# Mutating a nanobody against a bacterial SnoaL-like domain-containing protein

Target, a bacterial SnoaL-like domain-containing protein: MALTEQKFKTWLSAYGRAWEARDGTAFAKLFADNALYYWTPFAEPKKGPAEIAAAFLAASNGQREIDFGARVLYVQAQLGAAHWSCAFTRARTGRRVHLDGVLVVQFDDGGKALSLREWWHTDER

Starting nanobody, numbered sequentially along its chain: QVQLQESGGGLVQPGGSLRLSCAASGTSFDYNPVGWYRQAPGKERELVASIEFDGYLDYAESVEGRFTISRDNVKNTLYLQMNSLKPEDTAMYYCRDDETNSWGQGTQVTVSS

Predicted complex (target, then binder):
């Protein structure tokens, strides 16, 4: 089952909704059982839906008013790339944080992410 | 089998300084949200300082300006430099890795004249 731009947009929307809701269960469902999630190029990847959800929940615990957006850059075969942004309020300080980055996903035949790599920058005012 | 081991606690006079260390094994502190917590007798465990996923350093209001959290990724060790210590800082201090939900056993800090 080849990836289409619309299928990738659907996956990105689910990714954004899970983040906006801080829903670890929904987030985990996006990934294949053997998925590798590279938060940064520097760290070892998170391996499998359980680790991925744990990392997601730990990172998002202090986030409120989360606003995710993405734009598809490229789709070929089972690979999709997107420019994404996320803004949130840091609960302890009330300051607004903006993330801006690129992600690349390799999908399995069932539409689950096998590999997710991210590059992003932060700006906090 | 994540293991966190705190050290560096002790008895100190008001105005003194201590440096706490937390050595980790079975996990990497790299980019994990990590922090120091403390619990005084009869009180709930409270956040003292943390390093968030994006590198942001968060401090409890009661310690801001006096305590400094830092991390050495080569040594896989988390630190808490505590200056200008007050009797109110007396507590058991715990290291935590938020991603693995792992805690150390604690190190006692006692500030008394």
């Amino acid at each position: 089952m080849a990836l289409t731009e619309q299928k990738f947009k659907t996956w990105l929307s689910a990714y954004g909704r899970a983040w906006e809701a801080r829903d670890g269960t929904a987030f985990a469902k996006l990934f294949a059982d053997n998925a590798l999630y590279y938060w940064t190029p520097f760290a070892e990847p998170k391996k499998g839906p359980a680790e991925i959800a744990a990392a997601f929940l730990a990172a998002s615990n202090g986030q409120r008013e989360i606003d995710f957006g993405a734009r598809v850059l490229y789709v070929q075969a089972q690979l999709g790339a997107a420019h994404w942004s996320c803004a949130f309020t840091r609960a302890r300080t009330g300051r607004r944080v903006h993330l801006d980055g690129v992600l690349v996903v390799q999908f399995d035949d069932g539409g689950k992410a096998l590999s997710l790599r991210e590059w992003w920058h932060t700006d906090e005012r | 089998q994540v293991q966190l081991q705190e050290s560096g606690g002790g008895l100190v006079q008001p105005g003194g300084s201590l440096r706490l260390s937390c050595a980790a094994s079975g996990t990497s502190f790299d980019y994990n949200p990590v922090g120091w917590y403390r619990q005084a007798p009869g009180k709930e465990r409270e956040l003292v300082a943390s390093i968030e996923f994006d590198g942001y350093l968060d401090y409890a209001e009661s310690v801001e300006g006096r305590f400094t959290i830092s991390r050495d990724n080569v040594k896989n060790t988390l630190y808490l430099q505590m200056n200008s210590l007050k009797p109110e800082d007396t507590a058991m201090y715990y290291c935590r890795d938020d991603e693995t939900n792992s805690w150390g056993q604690g190190t006692q800090v006692t500030v008394s004249s």

All structures and binding effects here are computed predictions, not experimental measurements.

## Round 1: Tyr59 to Trp

Problem. The binder's Tyr59, in CDR2, only grazes target Arg92. Is Trp predicted to mature affinity over the reference, the best design so far?

Solution. No, predicted affinity erodes, and the starting design remains the reference. No reliable binding pose emerges, which so faint an original contact does not explain.

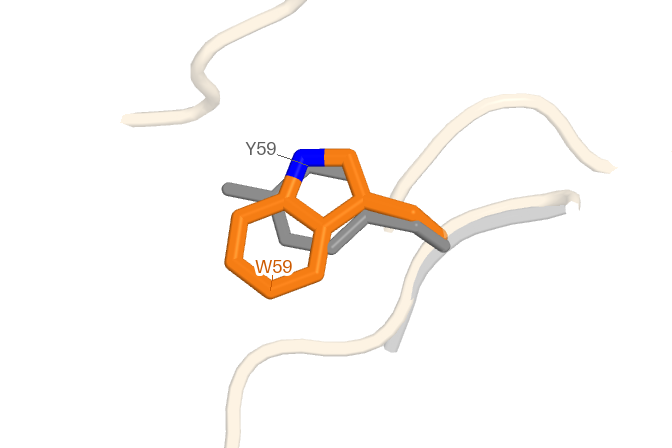
Tyr59 to Trp, with old side chains gray, new ones orange and target residues blue, though none is close enough to appear here. Each close-up shows one of several predicted models, with close polar atoms joined by dashes; some don't hold up in repeat predictions, and the text doesn't count them.

## Round 2: Phe53 to Leu, Asp58 to Tyr

Problem. In CDR2, Phe53 nestles against target Trp39, Ala59, Phe88, Leu99 and Trp120, while Asp58 forms a salt bridge with target Arg92. Is the double mutant expected to bind better or worse?

Solution. Far worse, with no convincing modelled complex. A smaller hydrophobic side chain, a lost charge pair or both could be responsible.

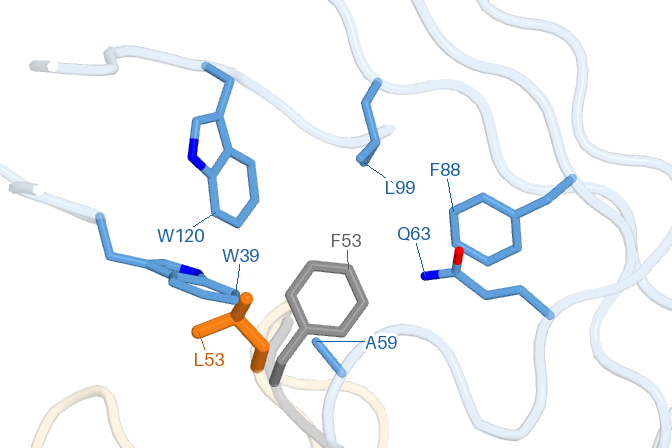
Phe53 to Leu among target Trp39, Ala59, Phe88, Leu99 and Trp120.

## Round 3: Asp30 to Leu, Tyr56 to Gly, Asp98 to Glu

Problem. Asp30 in CDR1 has no steady contact, Tyr56 in CDR2 rests on target Arg90 and Glu124, and Asp98 in CDR3 brushes target Ala58. Is this variant a predicted improvement?

Solution. Yes, and it becomes the reference. Leu30 skims target Phe42, Gly56 and Glu98 lightly touch their predecessors' partners, and binder Phe53 loses its packing against target Phe88. These contacts do not explain the gain, and no single mutation can be credited.

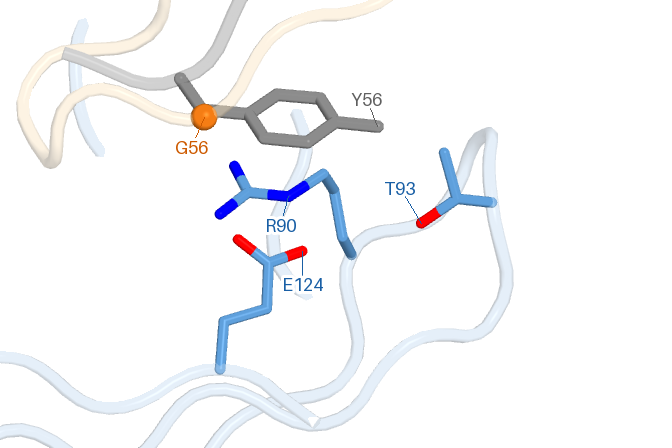
Tyr56 to Gly beside target Arg90, Thr93 and Glu124.

## Round 4: Asp54 to Tyr

Problem. Asp54 in CDR2 forms a salt bridge with target Arg90, close to the target's like-charged Glu124. Does Tyr make the binder less effective in the prediction?

Solution. Yes, much less, with no dependable pose. The salt bridge probably outweighs the nearby repulsion, and the ring may not fit.

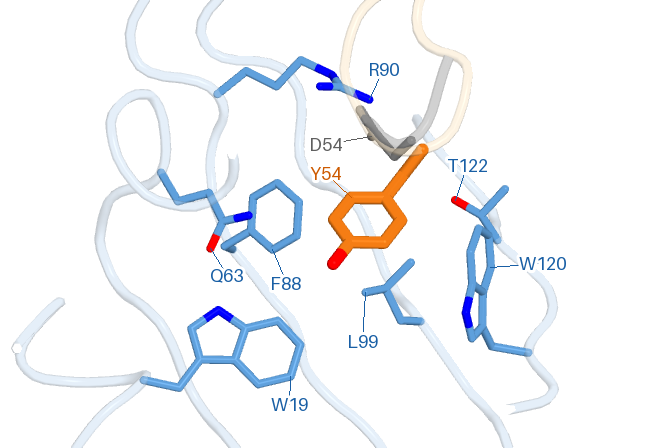
Asp54 to Tyr near target Phe88, Arg90, Leu99 and Trp120.

## Round 5: Glu52 to Ser, Glu99 to Tyr

Problem. Glu52 in CDR2 just reaches target Arg90. Glu99 in CDR3 lies against target Lys46 and Ala55, forming a salt bridge with the lysine. Would these mutations mature predicted affinity?

Solution. No, they erode it sharply, leaving the binder's placement uncertain. Both remove an acid beside a basic target residue, so lost charge complementarity is a likely cause.

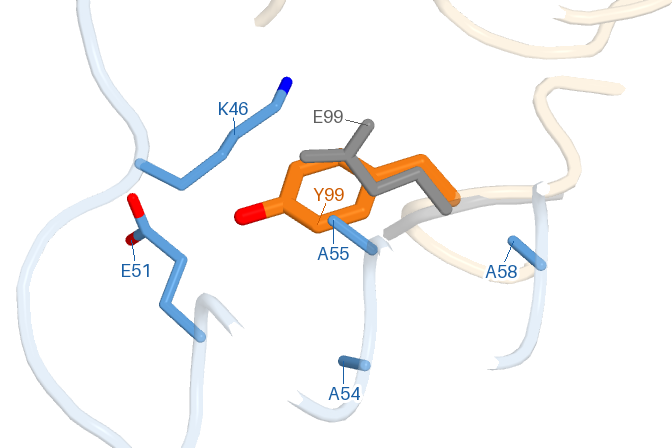
Glu99 to Tyr near target Lys46, Glu51 and Ala55.

## Round 6: Tyr31 to Trp, Pro33 to Tyr, Tyr59 to Phe

Problem. In CDR1, Tyr31 leans on target Thr40 and Pro33 on target Ala58, while binder Tyr59 grazes target Arg92. Is predicted binding better or worse after these mutations?

Solution. Far worse than the reference, without a credible pose. The enlarged CDR1 side chains may crowd the target, although their effects are not separated.

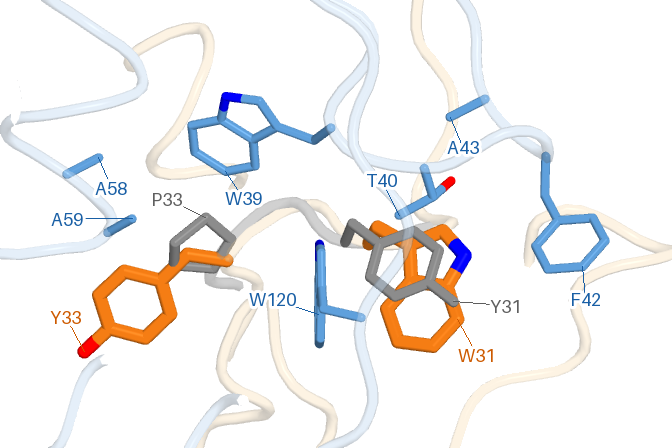
Tyr31 to Trp and Pro33 to Tyr near target Trp39, Thr40 and Ala58.

## Round 7: Tyr31 to Asn, Phe53 to Asp

Problem. Binder Tyr31 contacts target Thr40, and binder Phe53 sits among target Trp39, Ala59, Leu99 and Trp120. Is this polar pair predicted to be an improvement?

Solution. No, it is a large step backward, with no well-defined complex. Putting Asp53's charge in a hydrophobic pocket, away from water, is the likeliest cost.

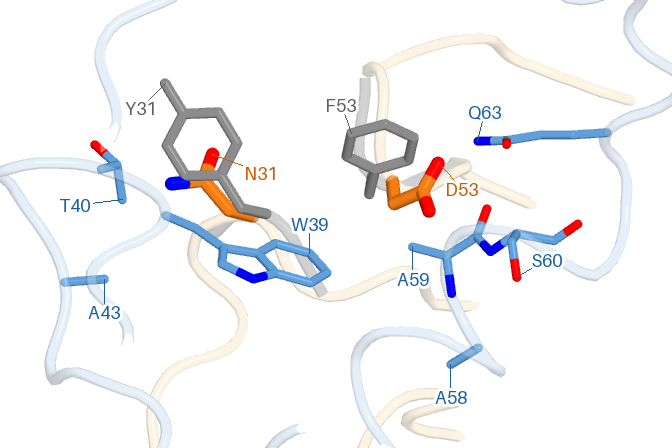
Phe53 to Asp and Tyr31 to Asn, overlaid on the earlier pose, near target Trp39, Thr40 and Ala59.

## Round 8: Asn32 to Thr, Tyr59 to Asn

Problem. Asn32 in CDR1 hydrogen-bonds to target Lys46, and binder Tyr59 brushes target Arg92. Are these mutations expected to make the binder less effective?

Solution. No, it is about equally effective, and the reference stays. Thr32 only grazes target Lys46, as Asn59 does target Arg92, suggesting that the hydrogen bond is dispensable.

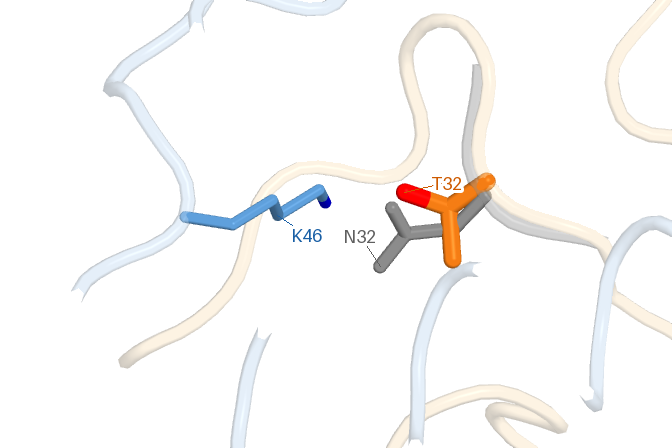
Asn32 to Thr beside target Lys46.

## Round 9: Phe53 to Leu, Gly56 to Arg

Problem. Binder Phe53 occupies the target's hydrophobic pocket, and binder Gly56 skims target Arg90 and Glu124. Would this pair count as affinity-maturing in the prediction?

Solution. No, computed affinity falls steeply, and no trustworthy pose results. Leu may fill the pocket less well, while Arg56 may crowd or repel target Arg90.

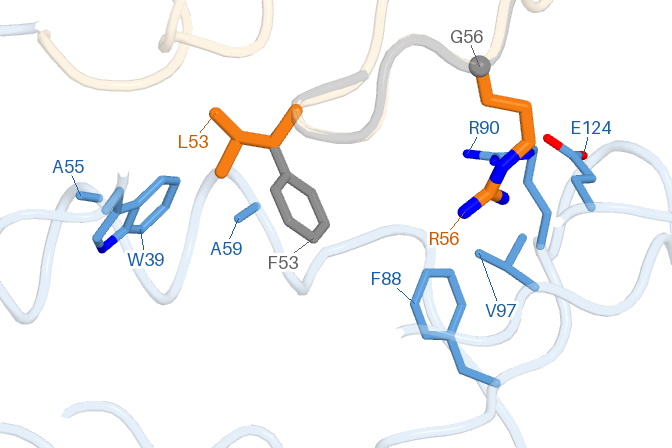
Phe53 to Leu and Gly56 to Arg, overlaid on the earlier pose, near target Trp39, Arg90 and Glu124.

## Round 10: Tyr31 to Asn, Asn32 to Val, Phe53 to Leu

Problem. The binder's Tyr31 rests on target Thr40, its Asn32 hydrogen-bonds to target Lys46, and its Phe53 fills the pocket. Is the triple mutant predicted to bind better or worse?

Solution. Neither; it is about the same and is not kept. Leu53 retains packing only with target Trp39 and Ala59, and Val32 loses the hydrogen bond. However, Asn31 contacts target Ala43 and hydrogen-bonds to target Trp39, the Glu44 backbone and, through its own backbone, Lys46. These gains may offset the losses, making Leu53 tolerable here.

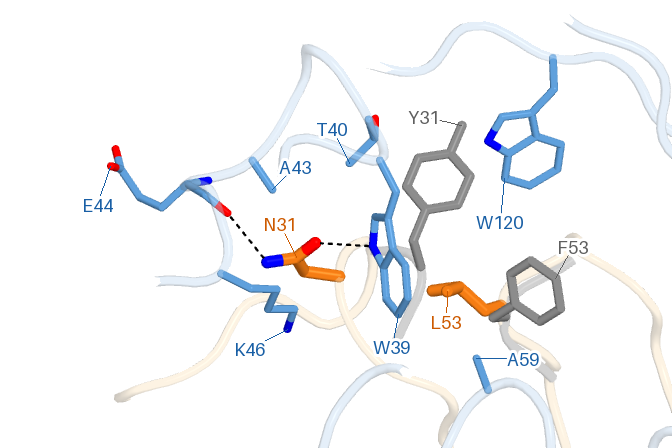
Tyr31 to Asn and Phe53 to Leu near target Trp39, Glu44, Lys46 and Ala59.

## Round 11: Tyr31 to Thr, Phe53 to Tyr, Gly56 to Tyr

Problem. The binder's Tyr31 touches target Thr40, its Phe53 sits in the pocket, and its Gly56 lies near target Arg90 and Glu124. Do these mutations bring a predicted improvement?

Solution. No, they bring a major setback and an unresolved pose. Burying Tyr53's hydroxyl may be costly, and Tyr56 reverses part of round 3, but neither effect is isolated.

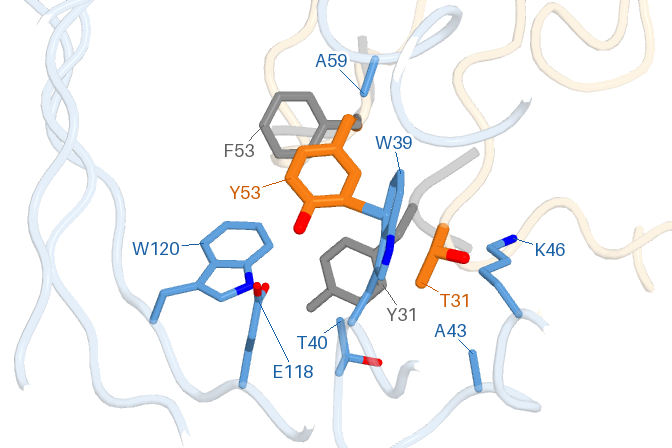
Phe53 to Tyr and Tyr31 to Thr near target Trp39, Thr40 and Trp120.

## Round 12: Phe53 to Leu, Asp54 to Trp

Problem. Binder Phe53 and Asp54 supply, respectively, pocket packing and the salt bridge to target Arg90. Does replacing both make modelled binding less effective?

Solution. Yes, far less, with no reliable placement. Since Leu53 is tolerated in round 10 and an aromatic at 54 fares badly in round 4, Trp54 is the stronger suspect.

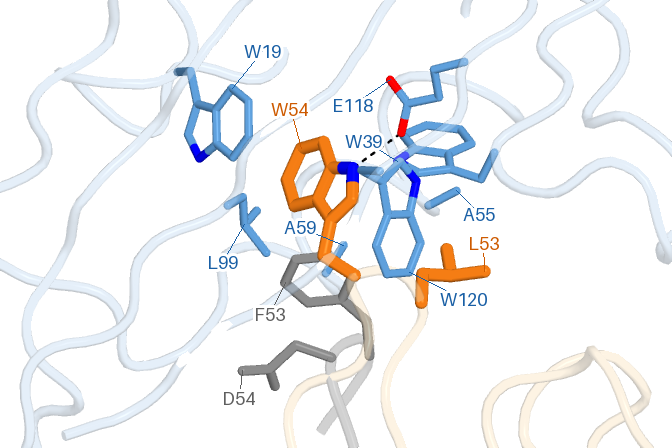
Asp54 to Trp and Phe53 to Leu near target Trp19, Trp39, Leu99 and Trp120.

## Round 13: Leu30 to Phe, Glu98 to Ser

Problem. Binder Leu30 and Glu98 make glancing contacts with target Phe42 and Ala58, respectively. Would these mutations mature predicted affinity?

Solution. No, it stays roughly flat, and the reference holds. Phe30 now packs against target Phe42, while Ser98 brushes target Ala58. Both positions appear permissive.

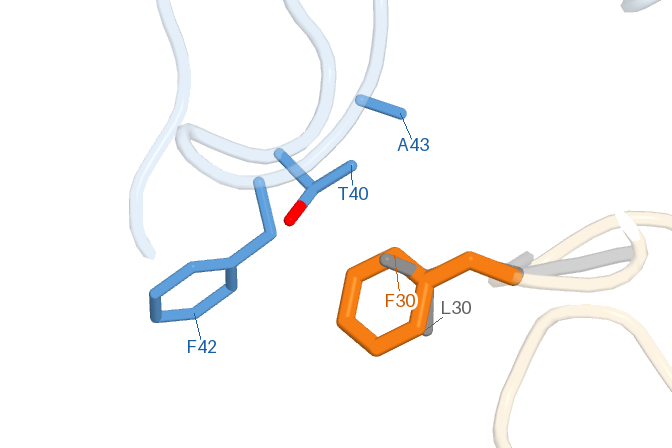
Leu30 to Phe beside target Thr40, Phe42 and Ala43.

## Round 14: Leu30 to Val, Asp54 to Glu, Tyr59 to Phe

Problem. Binder Asp54 pairs with target Arg90, while binder Leu30 and Tyr59 graze target Phe42 and Arg92, respectively. Is this variant expected to bind better or worse?

Solution. About the same, so it is not adopted. Glu54 keeps the salt bridge and lies against target Leu99, Trp120 and Thr122. Val30 has no steady contact, and Phe59 still skims target Arg92. Preserving the negative charge probably explains why position 54 accepts Glu.

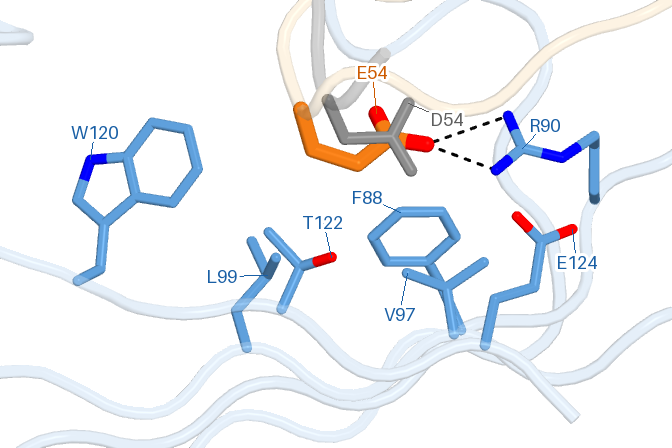
Asp54 to Glu near target Arg90, Leu99, Trp120, Thr122 and Glu124.

## Round 15: Asp54 to Trp

Problem. Binder Asp54 bridges to target Arg90, near target Glu124. Is Trp alone predicted to make the binder less effective?

Solution. Yes, drastically, and no convincing pose appears. Trp54 is therefore damaging even with Phe53 intact, probably through lost charge, added bulk or both.

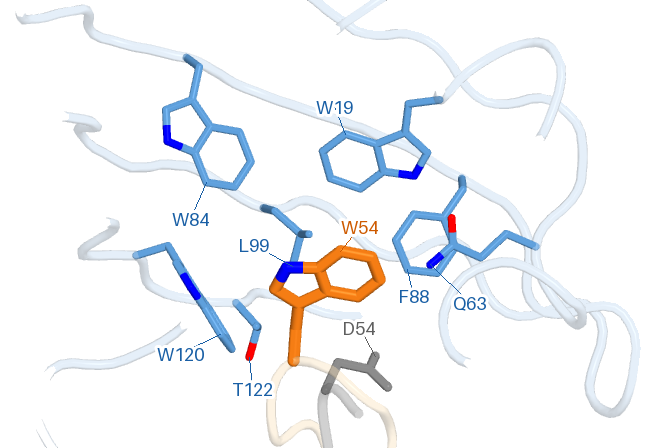
Asp54 to Trp among target Trp19, Phe88, Leu99 and Trp120.

## Round 16: Tyr59 to Trp

Problem. Binder Tyr59 still makes only faint contact with target Arg92. Would Trp mature the predicted affinity of the current reference?

Solution. Yes, greatly, and this variant becomes the reference. Trp59 settles against target Thr93, and binder Glu52, Phe53 and Asp54 gain packing with target Arg90, Phe88 and Trp120, respectively. Binder Asn32 loses its hydrogen bond to target Lys46, and binder Asp58 its salt bridge to target Arg92.

The same mutation hurts in round 1, and only round 3's mutations distinguish the two backgrounds. Together they may let CDR2 seat itself in a way that accommodates the larger ring.

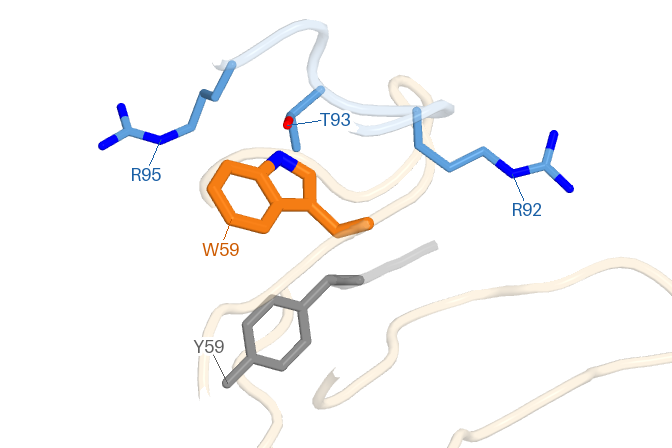
Tyr59 to Trp beside target Arg92, Thr93 and Arg95.

## Round 17: Tyr31 to Gly, Pro33 to Val

Problem. Binder Tyr31 now rests on target Ala43, and binder Pro33 on target Ala58. Is this pair a predicted improvement on the reference?

Solution. Yes, and both mutations are kept. Gly31's backbone hydrogen-bonds to target Lys46, binder Asn32 regains its bond to that lysine, and Val33 covers target Ala58 and Ala59. A more flexible CDR1 may fit more closely, though the mutations' contributions cannot be separated.

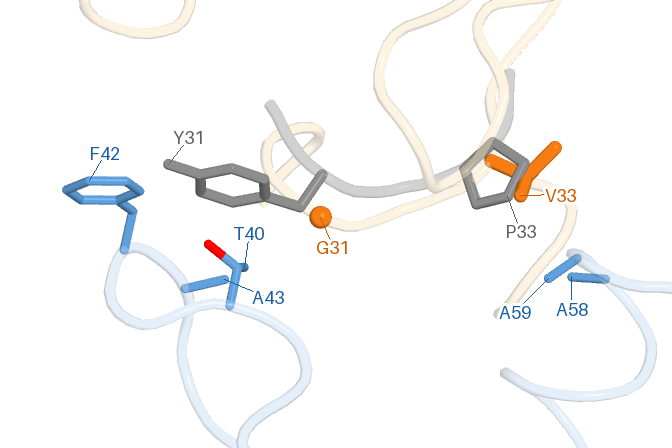
Tyr31 to Gly and Pro33 to Val near target Ala43, Ala58 and Ala59.

## What the target wants from a binder

The best design carries the mutations of rounds 3, 16 and 17 and is predicted to bind far better than the start.

Final sequence: QVQLQESGGGLVQPGGSLRLSCAASGTSFLGNVVGWYRQAPGKERELVASIEFDGGLDWAESVEGRFTISRDNVKNTLYLQMNSLKPEDTAMYYCRDEETNSWGQGTQVTVSS

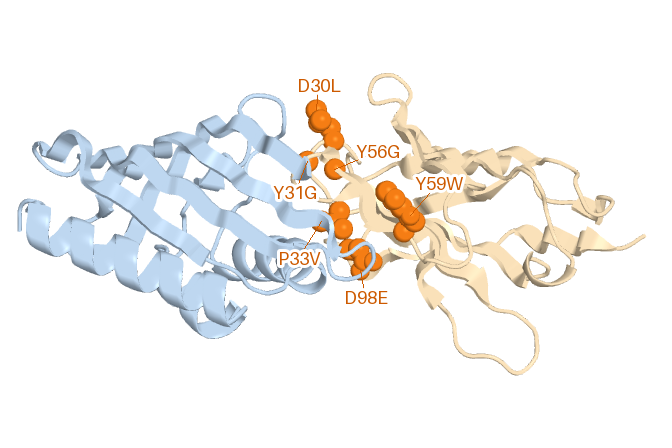
The final complex, with the target pale blue, the binder pale orange and mutated side chains as orange spheres.

The predictions favor a hydrophobic residue at binder position 53, preferably Phe, for the pocket lined by target Trp39, Ala59, Phe88, Leu99 and Trp120. Beside it, they favor Asp or Glu at 54 to pair with target Arg90. Binder Glu52, Asp58 and Glu99, facing target Arg90, Arg92 and Lys46, also seem worth keeping, though none is tested alone.

In CDR1, the favored combination is Gly31 with Val33, offering a backbone hydrogen bond to target Lys46 and compact packing on the target's helix. Trp59 is favored against target Thr93 when Leu30, Gly56 and Glu98 are present, so a rejected mutation can merit another try on a new background.

The predictions argue against aromatics at 54 and, less directly, against a charge or hydroxyl at 53 and bulky residues at 33 and 56.